# Substitutions in a minibinder against a DUF4260 protein

A bulky tryptophan marks one end of the binding site on the target, a DUF4260 domain-containing protein from Streptomycetaceae. The site also offers leucines, a phenylalanine, two aspartates and several loops to an 82-residue, three-helix minibinder. All structures and outcomes here are computed, and none comes from an experiment.

Target: MPEYSATRTAPRPDPVDRLLDEAFPPAPAPDRLPWDSWTWRHPVGRVLSAGLGLGALALGAALGGLTTWTYWVALLAPDTALFYDLANAGPEMGQLSPKAARLYNLLHHPALPAAVITLGVTTFGQPLVVGGLAWLAHVALDRSFGYGKRLPDGRRC

Starting binder: SMSEKEITEFMLLVIAIRLLATILQESESYEEEIERLKRLKEILEEMRSEERFSKKFKKFLSIIITIIEIAIKIAEEKLKAQ

This is the structural model for those sequences.
């Protein structure tokens, strides 16, 4: 049995240091980064995100998106999450409230525009196709600028 | 389908929303955030006063201006608490 793990403790720090640690605990470490964080944190990921975003924007335009209101609404609507619950914004500059962070992550999740594009292609036609493409472009272009998912407490990561 | 005027007005709304989002996410101090929010508010108020823009567009500008006013108030409260 590992007798040395249970009975081997670091020397007790000076009681002043212990008092200070109790009075001023270190901030908790953030949660693990999302698995897809490289797409907005890593230069290769940002370039690929830019390509996807510009491609989706251009394809949506080629399919008549510039004259289709769903295209324009989809470009701007995901950012409305940034204005939600402003009074409860967190203590750091630019930190969202936890509720706003959940809404932000939902509206910036690439699966949703992908589903809308699929429904447009298979069933509901051009307004959903171009709207979904513009939504995907928004999400991807955000990542190219370094904006990805928010942590549960609303901080950027 | 959208007219050329409607396309232009939606494009301006996209630019305004993106700029507002950038100010809220990228400002390095509450002083900077407040200054940039006030400048954006002034620009949008001037646009709202011009006859060339549709009533519907001016309604959207008013909503954005209200959001900016709330954001300024919150930033001023946070600055005072420092």
């Amino acid at each position: 049995m590992p007798e040395y793990s249970a009975t081997r403790t670091a020397p007790r720090p000076d009681p002043v240091d212990r008092l200070l640690d109790e009075a001023f605990p270190p901030a908790p470490a953030p949660d693990r980064l999302p698995w897809d964080s490289w797409t907005w944190r890593h230069p290769v990921g940002r370039v690929l995100s830019a390509g996807l975003g510009l491609g989706a924007l251009a394809l949506g335009a080629a399919l008549g998106g510039l004259t289709t209101w769903t295209y324009w609404v989809a470009l701007l609507a995901p950012d409305t999450a940034l204005f939600y619950d402003l009074a409860n914004a967190g203590p750091e500059m630019g930190q969202l409230s936890p509720k706003a962070a959940r809404l932000y992550n939902l509206l910036h999740h690439p699966a949703l525009p992908a589903a809308v594009i699929t429904l447009g292609v298979t069933t509901f036609g051009q307004p959903l196709v171009v709207g979904g493409l513009a939504w995907l472009a928004h999400v991807a272009l955000d990542r190219s600028f370094g904006y990805g998912k928010r942590l549960p407490d609303g901080r950027r990561c | 389908s959208m007219s050329e005027k409607e396309i232009t007005e939606f494009m301006l709304l996209v630019i305004a929303i993106r700029l507002l989002a950038t100010i809220l996410q990228e400002s390095e101090s509450y002083e900077e955030e407040i200054e940039r929010l006030k400048r954006l508010k002034e620009i949008l108020e001037e646009m709202r006063s011009e006859e060339r823009f549709s009533k519907k567009f001016k309604k959207f500008l008013s909503i954005i201006i209200t959001i900016i006013e709330i954001a300024i108030k919150i930033a001023e409260e946070k600055l005072k608490a420092q």

Substitutions are always in the binder. Each mutant is built on, and compared with, the best design so far, initially the starting binder.

## Helix 1 and the flanking contacts

Is Val14Ile/Arg18Gln a gain-of-affinity pair?

Prediction: No, it sharply reduces affinity, and no reliable complex emerges. In the starting design's helix 1, Val14 rests against target Trp72 and Leu76, while Arg18 forms salt bridges with target Asp79 and Asp142. Neutral glutamine cannot balance those charges, a plausible cause, although the larger isoleucine may contribute.

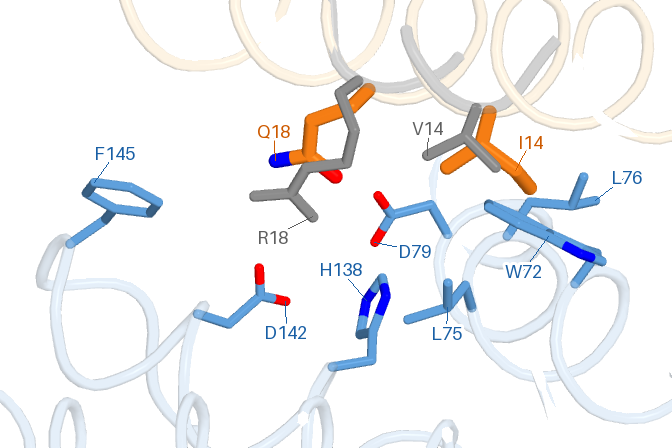
Arg18Gln and Val14Ile overlaid on the earlier pose near target Trp72, Leu76, Asp79 and Asp142, with old side chains gray, new ones orange and target residues blue. In every panel, a dashed line is a polar contact in that particular model; the text follows the consensus of the predictions, so the two can differ.

How does Met2Leu/Lys78Tyr change affinity for the target?

Prediction: Probably lowers it greatly, leaving the binding mode uncertain. Met2, in the N-terminal loop, lies against target Thr67, Thr68, Trp69 and Trp72. Lys78, in helix 3, hydrogen-bonds to the backbone of target Ala89 and Gly90. Losing either methionine's flexible reach or lysine's ammonium group could be responsible.

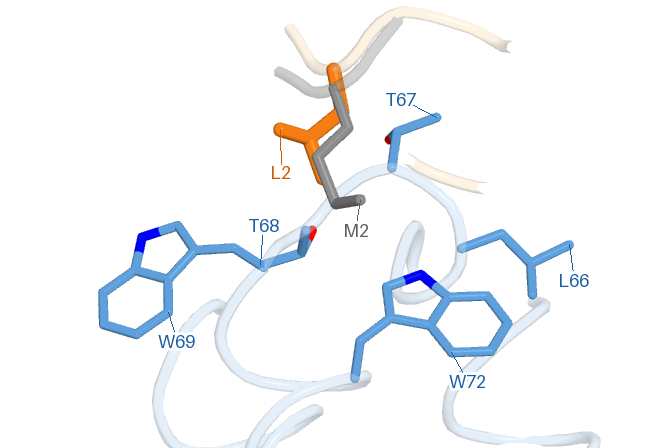
Met2Leu overlaid on the earlier pose beside target Thr67, Trp69 and Trp72.

Does Leu24Val/Tyr30Gln outperform the best design so far at binding?

Prediction: No, it underperforms badly, with no dependable placement on the target. Leu24 in helix 1 meets target Phe83, and Tyr30 in helix 2 meets target Met93. Both replacements offer less nonpolar surface, which may weaken either contact.

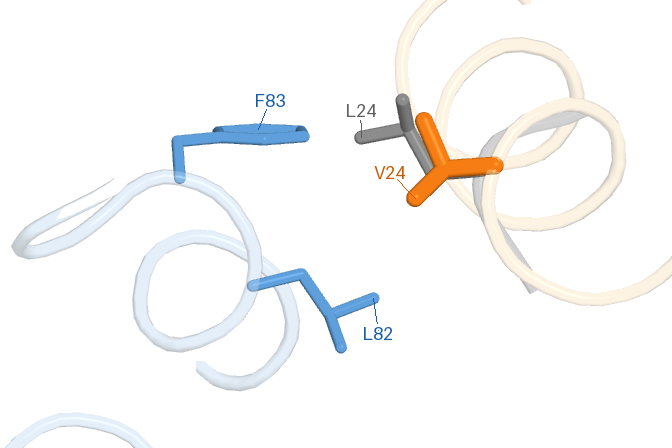
Leu24Val overlaid on the earlier pose near target Leu82 and Phe83.

Does Ile17Leu/Ser29Glu bring a gain of affinity?

Prediction: No, affinity falls steeply and the pose is unresolved. Ile17 in helix 1 leans on target Phe83, while the loop residue Ser29 only grazes target Met93. One substitution moves a branch point and the other adds charge, but the contacts cannot tell which matters.

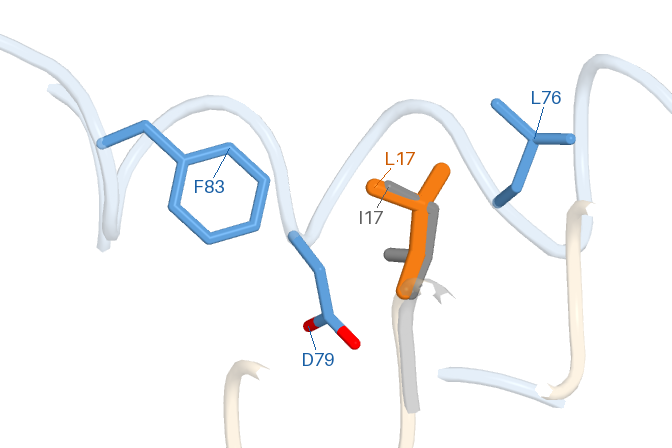
Ile17Leu overlaid on the earlier pose near target Leu76 and Phe83.

What does Gln25Leu/Ser29Tyr do to affinity?

Prediction: Probably lowers it drastically, and no trustworthy complex forms. Gln25 in helix 1 touches target Leu82 and Tyr147 and makes hydrogen bonds with target Arg150 and, through backbone, Arg156. Leucine lacks a hydrogen-bonding side chain, though a bulky ring at position 29 could also interfere.

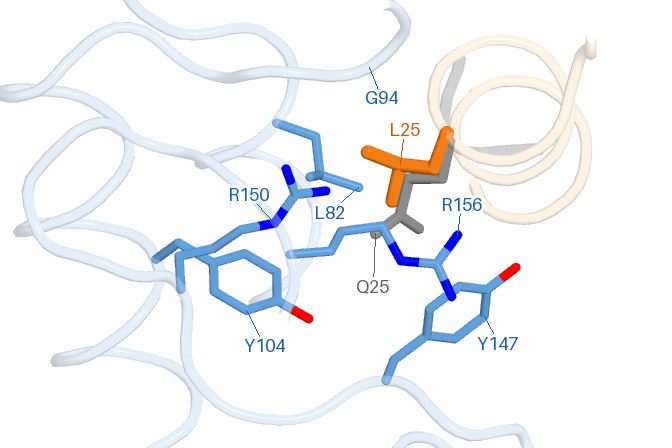
Gln25Leu overlaid on the earlier pose among target Leu82, Tyr147, Arg150 and Arg156.

## Helix 3 and the face of helix 1

Does Met11Ala/Ile74Val outperform the best design so far?

Prediction: Yes, it binds better, and both substitutions carry forward. Ala11 in helix 1 keeps methionine's contact with target Trp72. In helix 3, Val74 only brushes target Leu86 and Ala87, where isoleucine sat firmly, but binder Ile70 now reaches that leucine. Smaller side chains may let the helices settle better, though neither can be credited alone.

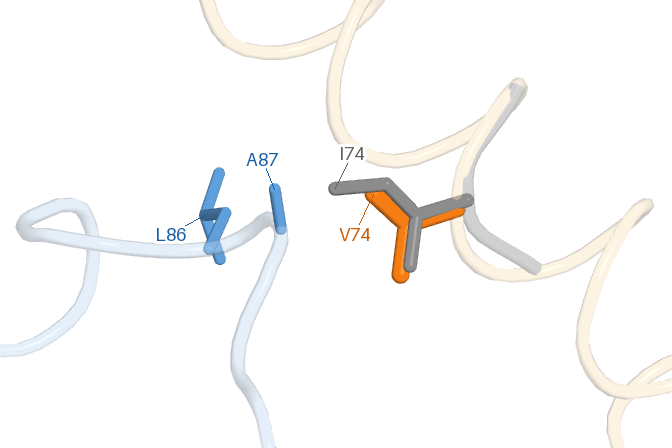
Ile74Val beside target Leu86 and Ala87.

Is Thr66Ser a gain-of-affinity substitution?

Prediction: No, affinity is essentially unchanged, and Thr66 stays. Neither residue at this helix 3 position makes lasting contact with the target, so the missing methyl group presumably matters little.

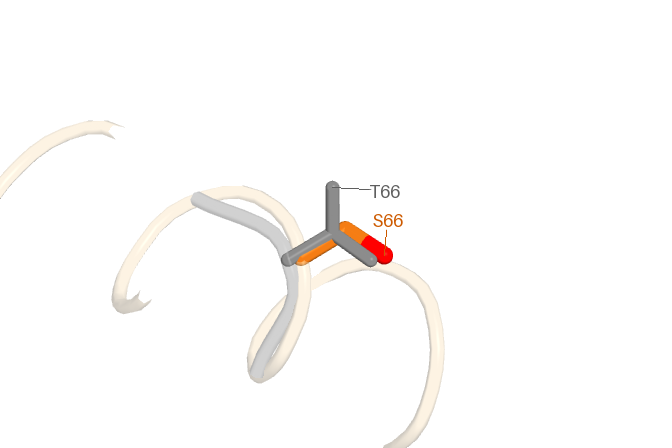
Thr66Ser, with no target residue close enough to draw.

How does Ala21Val/Glu26Asn change affinity?

Prediction: Probably lowers it severely, leaving no convincing pose. In helix 1, Ala21 just skims target Asp79 and Leu82, while Glu26 lies against target Tyr147 and hydrogen-bonds to it. Valine may crowd the interface, or the shorter, neutral asparagine may miss the tyrosine.

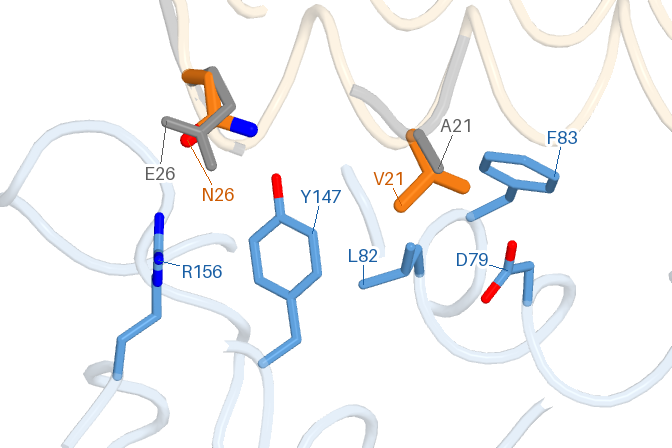
Glu26Asn and Ala21Val overlaid on the earlier pose near target Asp79, Leu82 and Tyr147.

Does Ser1Ile/Leu20Arg bind better than the best design so far?

Prediction: No, it falls far behind and cannot be placed reliably. Terminal Ser1 hardly meets target Thr67, whereas Leu20 in helix 1 presses against target Phe83. Putting a charge into that nonpolar contact seems the likelier problem, although the two substitutions are not separated.

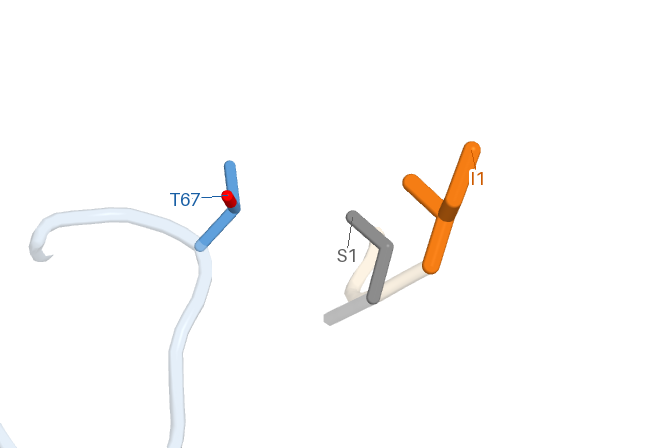
Ser1Ile overlaid on the earlier pose next to target Thr67.

## Around target Phe83 and Leu76

Does Leu24Ile give a gain of affinity?

Prediction: No, it reduces affinity. Isoleucine still meets target Phe83, and binder Leu13 and Ile17 even gain contact with target Leu76, so the contacts do not explain the loss. Like the valine tried here earlier, isoleucine branches close to the backbone, which may suit this helical position less well.

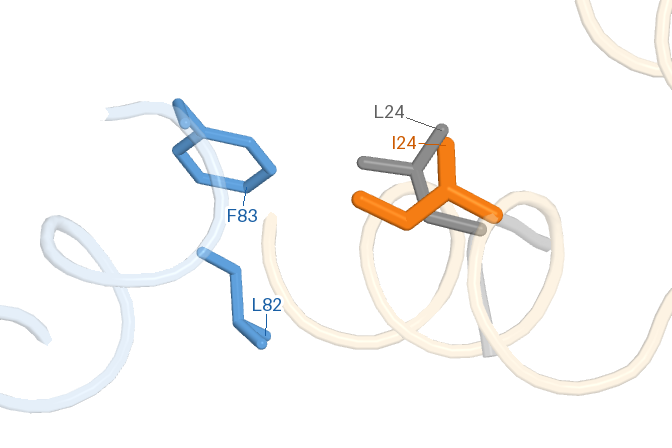
Leu24Ile beside target Leu82 and Phe83.

How does Ile17Val/Glu33Gln affect affinity?

Prediction: Probably raises it, and this mutant becomes the best design so far. Val17 keeps isoleucine's contact with target Phe83 and adds target Leu76. In helix 2, Gln33 settles against target Met93, which glutamate scarcely reached. A neutral amide may sit more easily beside methionine, but either substitution could supply the gain.

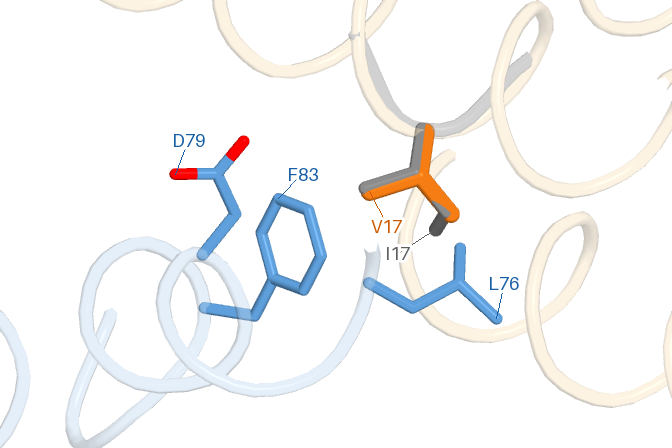
Ile17Val near target Leu76, Asp79 and Phe83.

Does Val14Phe/Leu20Ile outperform the best design so far?

Prediction: No, it underperforms at binding. Phe14 adds target Leu75 to valine's contact with target Leu76, and Ile20 still meets target Phe83. Binder Arg18 lies closer against target Asp79, but binder Ile7 loses target Leu66. The larger ring or the altered branching may shift helix 1 unfavorably.

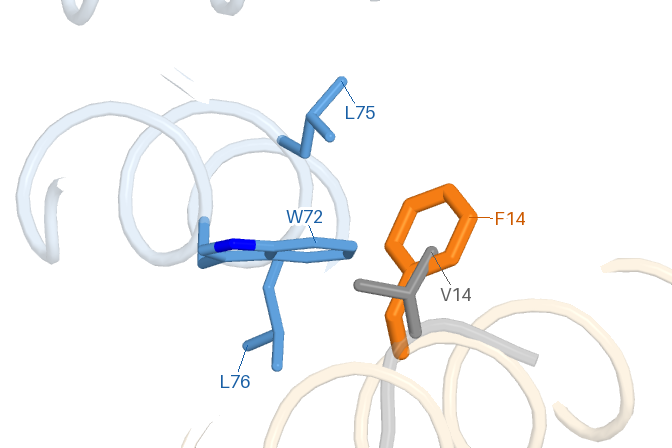
Val14Phe among target Trp72, Leu75 and Leu76.

## The aspartate pair and its surroundings

Is Arg18Tyr/Gln25Arg a gain-of-affinity pair?

Prediction: No, it reduces affinity greatly. Tyr18 holds no lasting target contact, while Arg25 takes over the salt bridges to target Asp79 and Asp142 and hydrogen-bonds to target Tyr104. However, Arg25 brings positive charge near target Arg150, glutamine's former hydrogen-bond partner, and binder Glu26 loses its salt bridge to target Arg156. Relocating the charge apparently disrupts the surrounding network.

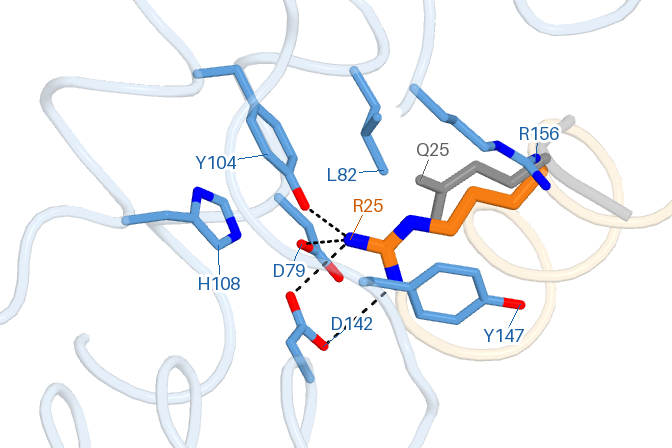
Gln25Arg among target Asp79, Tyr104, Asp142 and Tyr147.

How does Arg18Lys/Gln25Met change affinity?

Prediction: Probably lowers it sharply, with no credible complex. Lysine preserves the charge that faces target Asp79 and Asp142, but methionine removes the amide that bonds to target Arg150. That makes position 25 the stronger suspect.

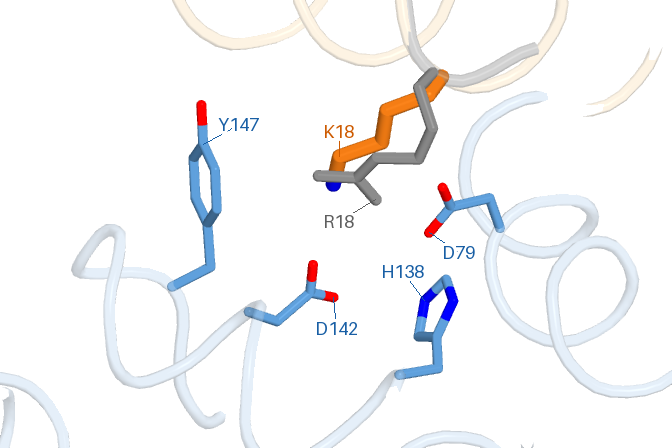
Arg18Lys overlaid on the earlier pose near target Asp79 and Asp142.

Does Arg18Lys alone outperform the best design so far?

Prediction: No, they bind about alike, and Arg18 stays. Lysine keeps both salt bridges, to target Asp79 and Asp142, so either long, positive side chain seems adequate. The preceding loss therefore points to Gln25Met, alone or in combination with lysine.

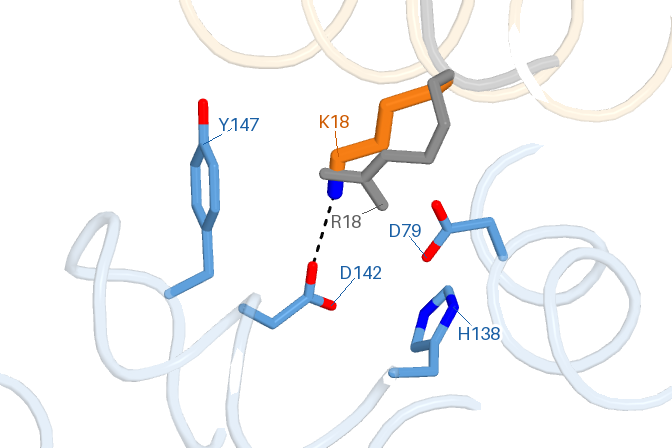
Arg18Lys near target Asp79, His138 and Asp142.

## Target loops and the nonpolar patch

Is Lys78Met a gain-of-affinity substitution?

Prediction: No, affinity drops steeply. Methionine has similar length but cannot donate lysine's hydrogen bonds to the backbone of target Ala89 and Gly90, and makes only glancing contact there. Binder Gln33 also loses target Met93. Lysine apparently secures this loop, which may also explain the earlier result with Tyr78.

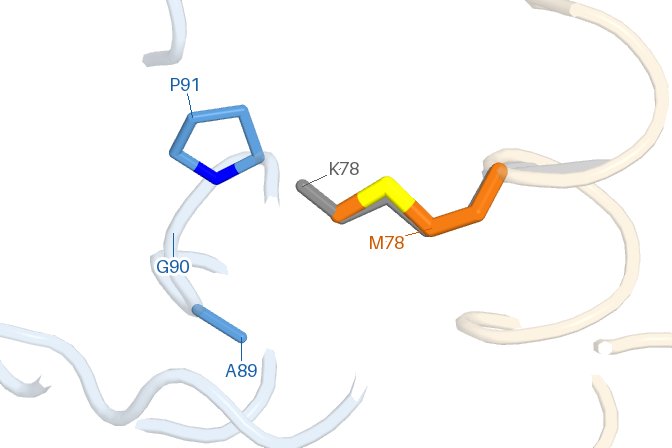
Lys78Met beside target Ala89, Gly90 and Pro91.

How does Leu13Ala change affinity?

Prediction: Probably raises it, and the substitution is kept. Both residues at this helix 1 position only skirt target Leu76. Elsewhere, binder Phe10 gains target Trp69 and Val73, and binder Ala21 closes on target Asp79, while binder Ile7 loses target Leu66. Removing bulk may let the helix seat more snugly.

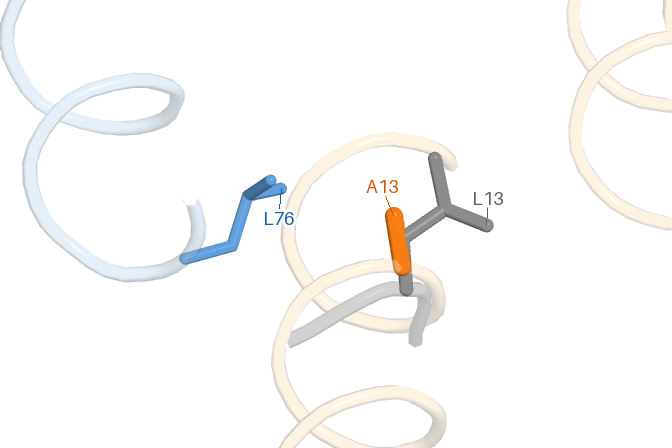
Leu13Ala near target Leu76.

## The middle of helix 1

Does Arg18Ser outperform the best design so far?

Prediction: No, it binds far worse and has no reliable pose, so Arg18 stays. Short, neutral serine cannot replace the salt bridges to target Asp79 and Asp142. This single substitution supports a need for a long, positive side chain, consistent with the glutamine, tyrosine and lysine mutants.

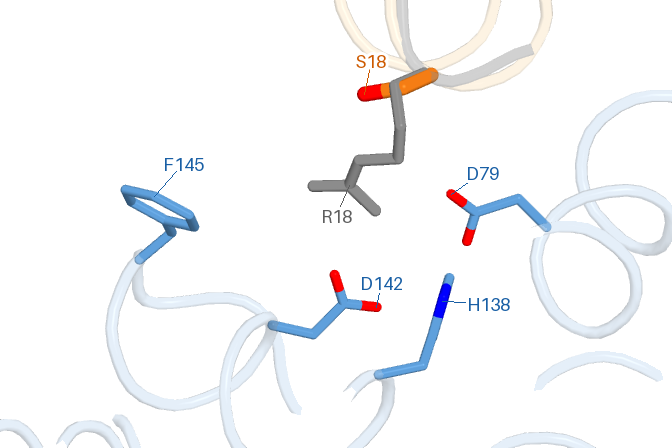
Arg18Ser overlaid on the earlier pose near target Asp79 and Asp142.

## What the target wants

The best design overall carries Met11Ala/Leu13Ala/Ile17Val/Glu33Gln/Ile74Val. It is predicted to bind far better than the starting design, with a confidently modelled interface.

Final binder: SMSEKEITEFALAVIAVRLLATILQESESYEEQIERLKRLKEILEEMRSEERFSKKFKKFLSIIITIIEIAIKVAEEKLKAQ

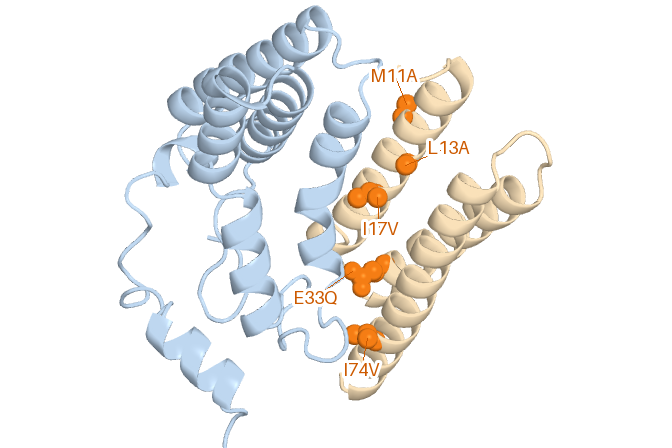
The whole final complex, with the target pale blue, the binder pale orange and side chains that differ from the start as orange spheres.

The predictions favor arginine or lysine at binder position 18, facing target Asp79 and Asp142, and lysine at 78, bonding to the target's loop backbone. They also favor keeping binder Gln25 and Glu26 beside target Tyr147, Arg150 and Arg156, although that evidence comes from paired substitutions.

Nonpolar packing supplies most of the rest. Binder Met2, Phe10 and Ala11 cover target Trp72, binder Val14 and Val17 meet target Leu76, and binder Val17, Leu20, Leu24 and Ile67 surround target Phe83. Binder Tyr30 and Gln33 flank target Met93. The models prefer alanine at binder position 13 and, with less certain individual credit, smaller side chains at 11, 17 and 74.

The predictions argue against neutral residues at binder positions 18 and 78 and branching near the backbone at 24. More tentatively, they discourage extra bulk at 14 or 21, charge at 20 and loss of the amide at 25.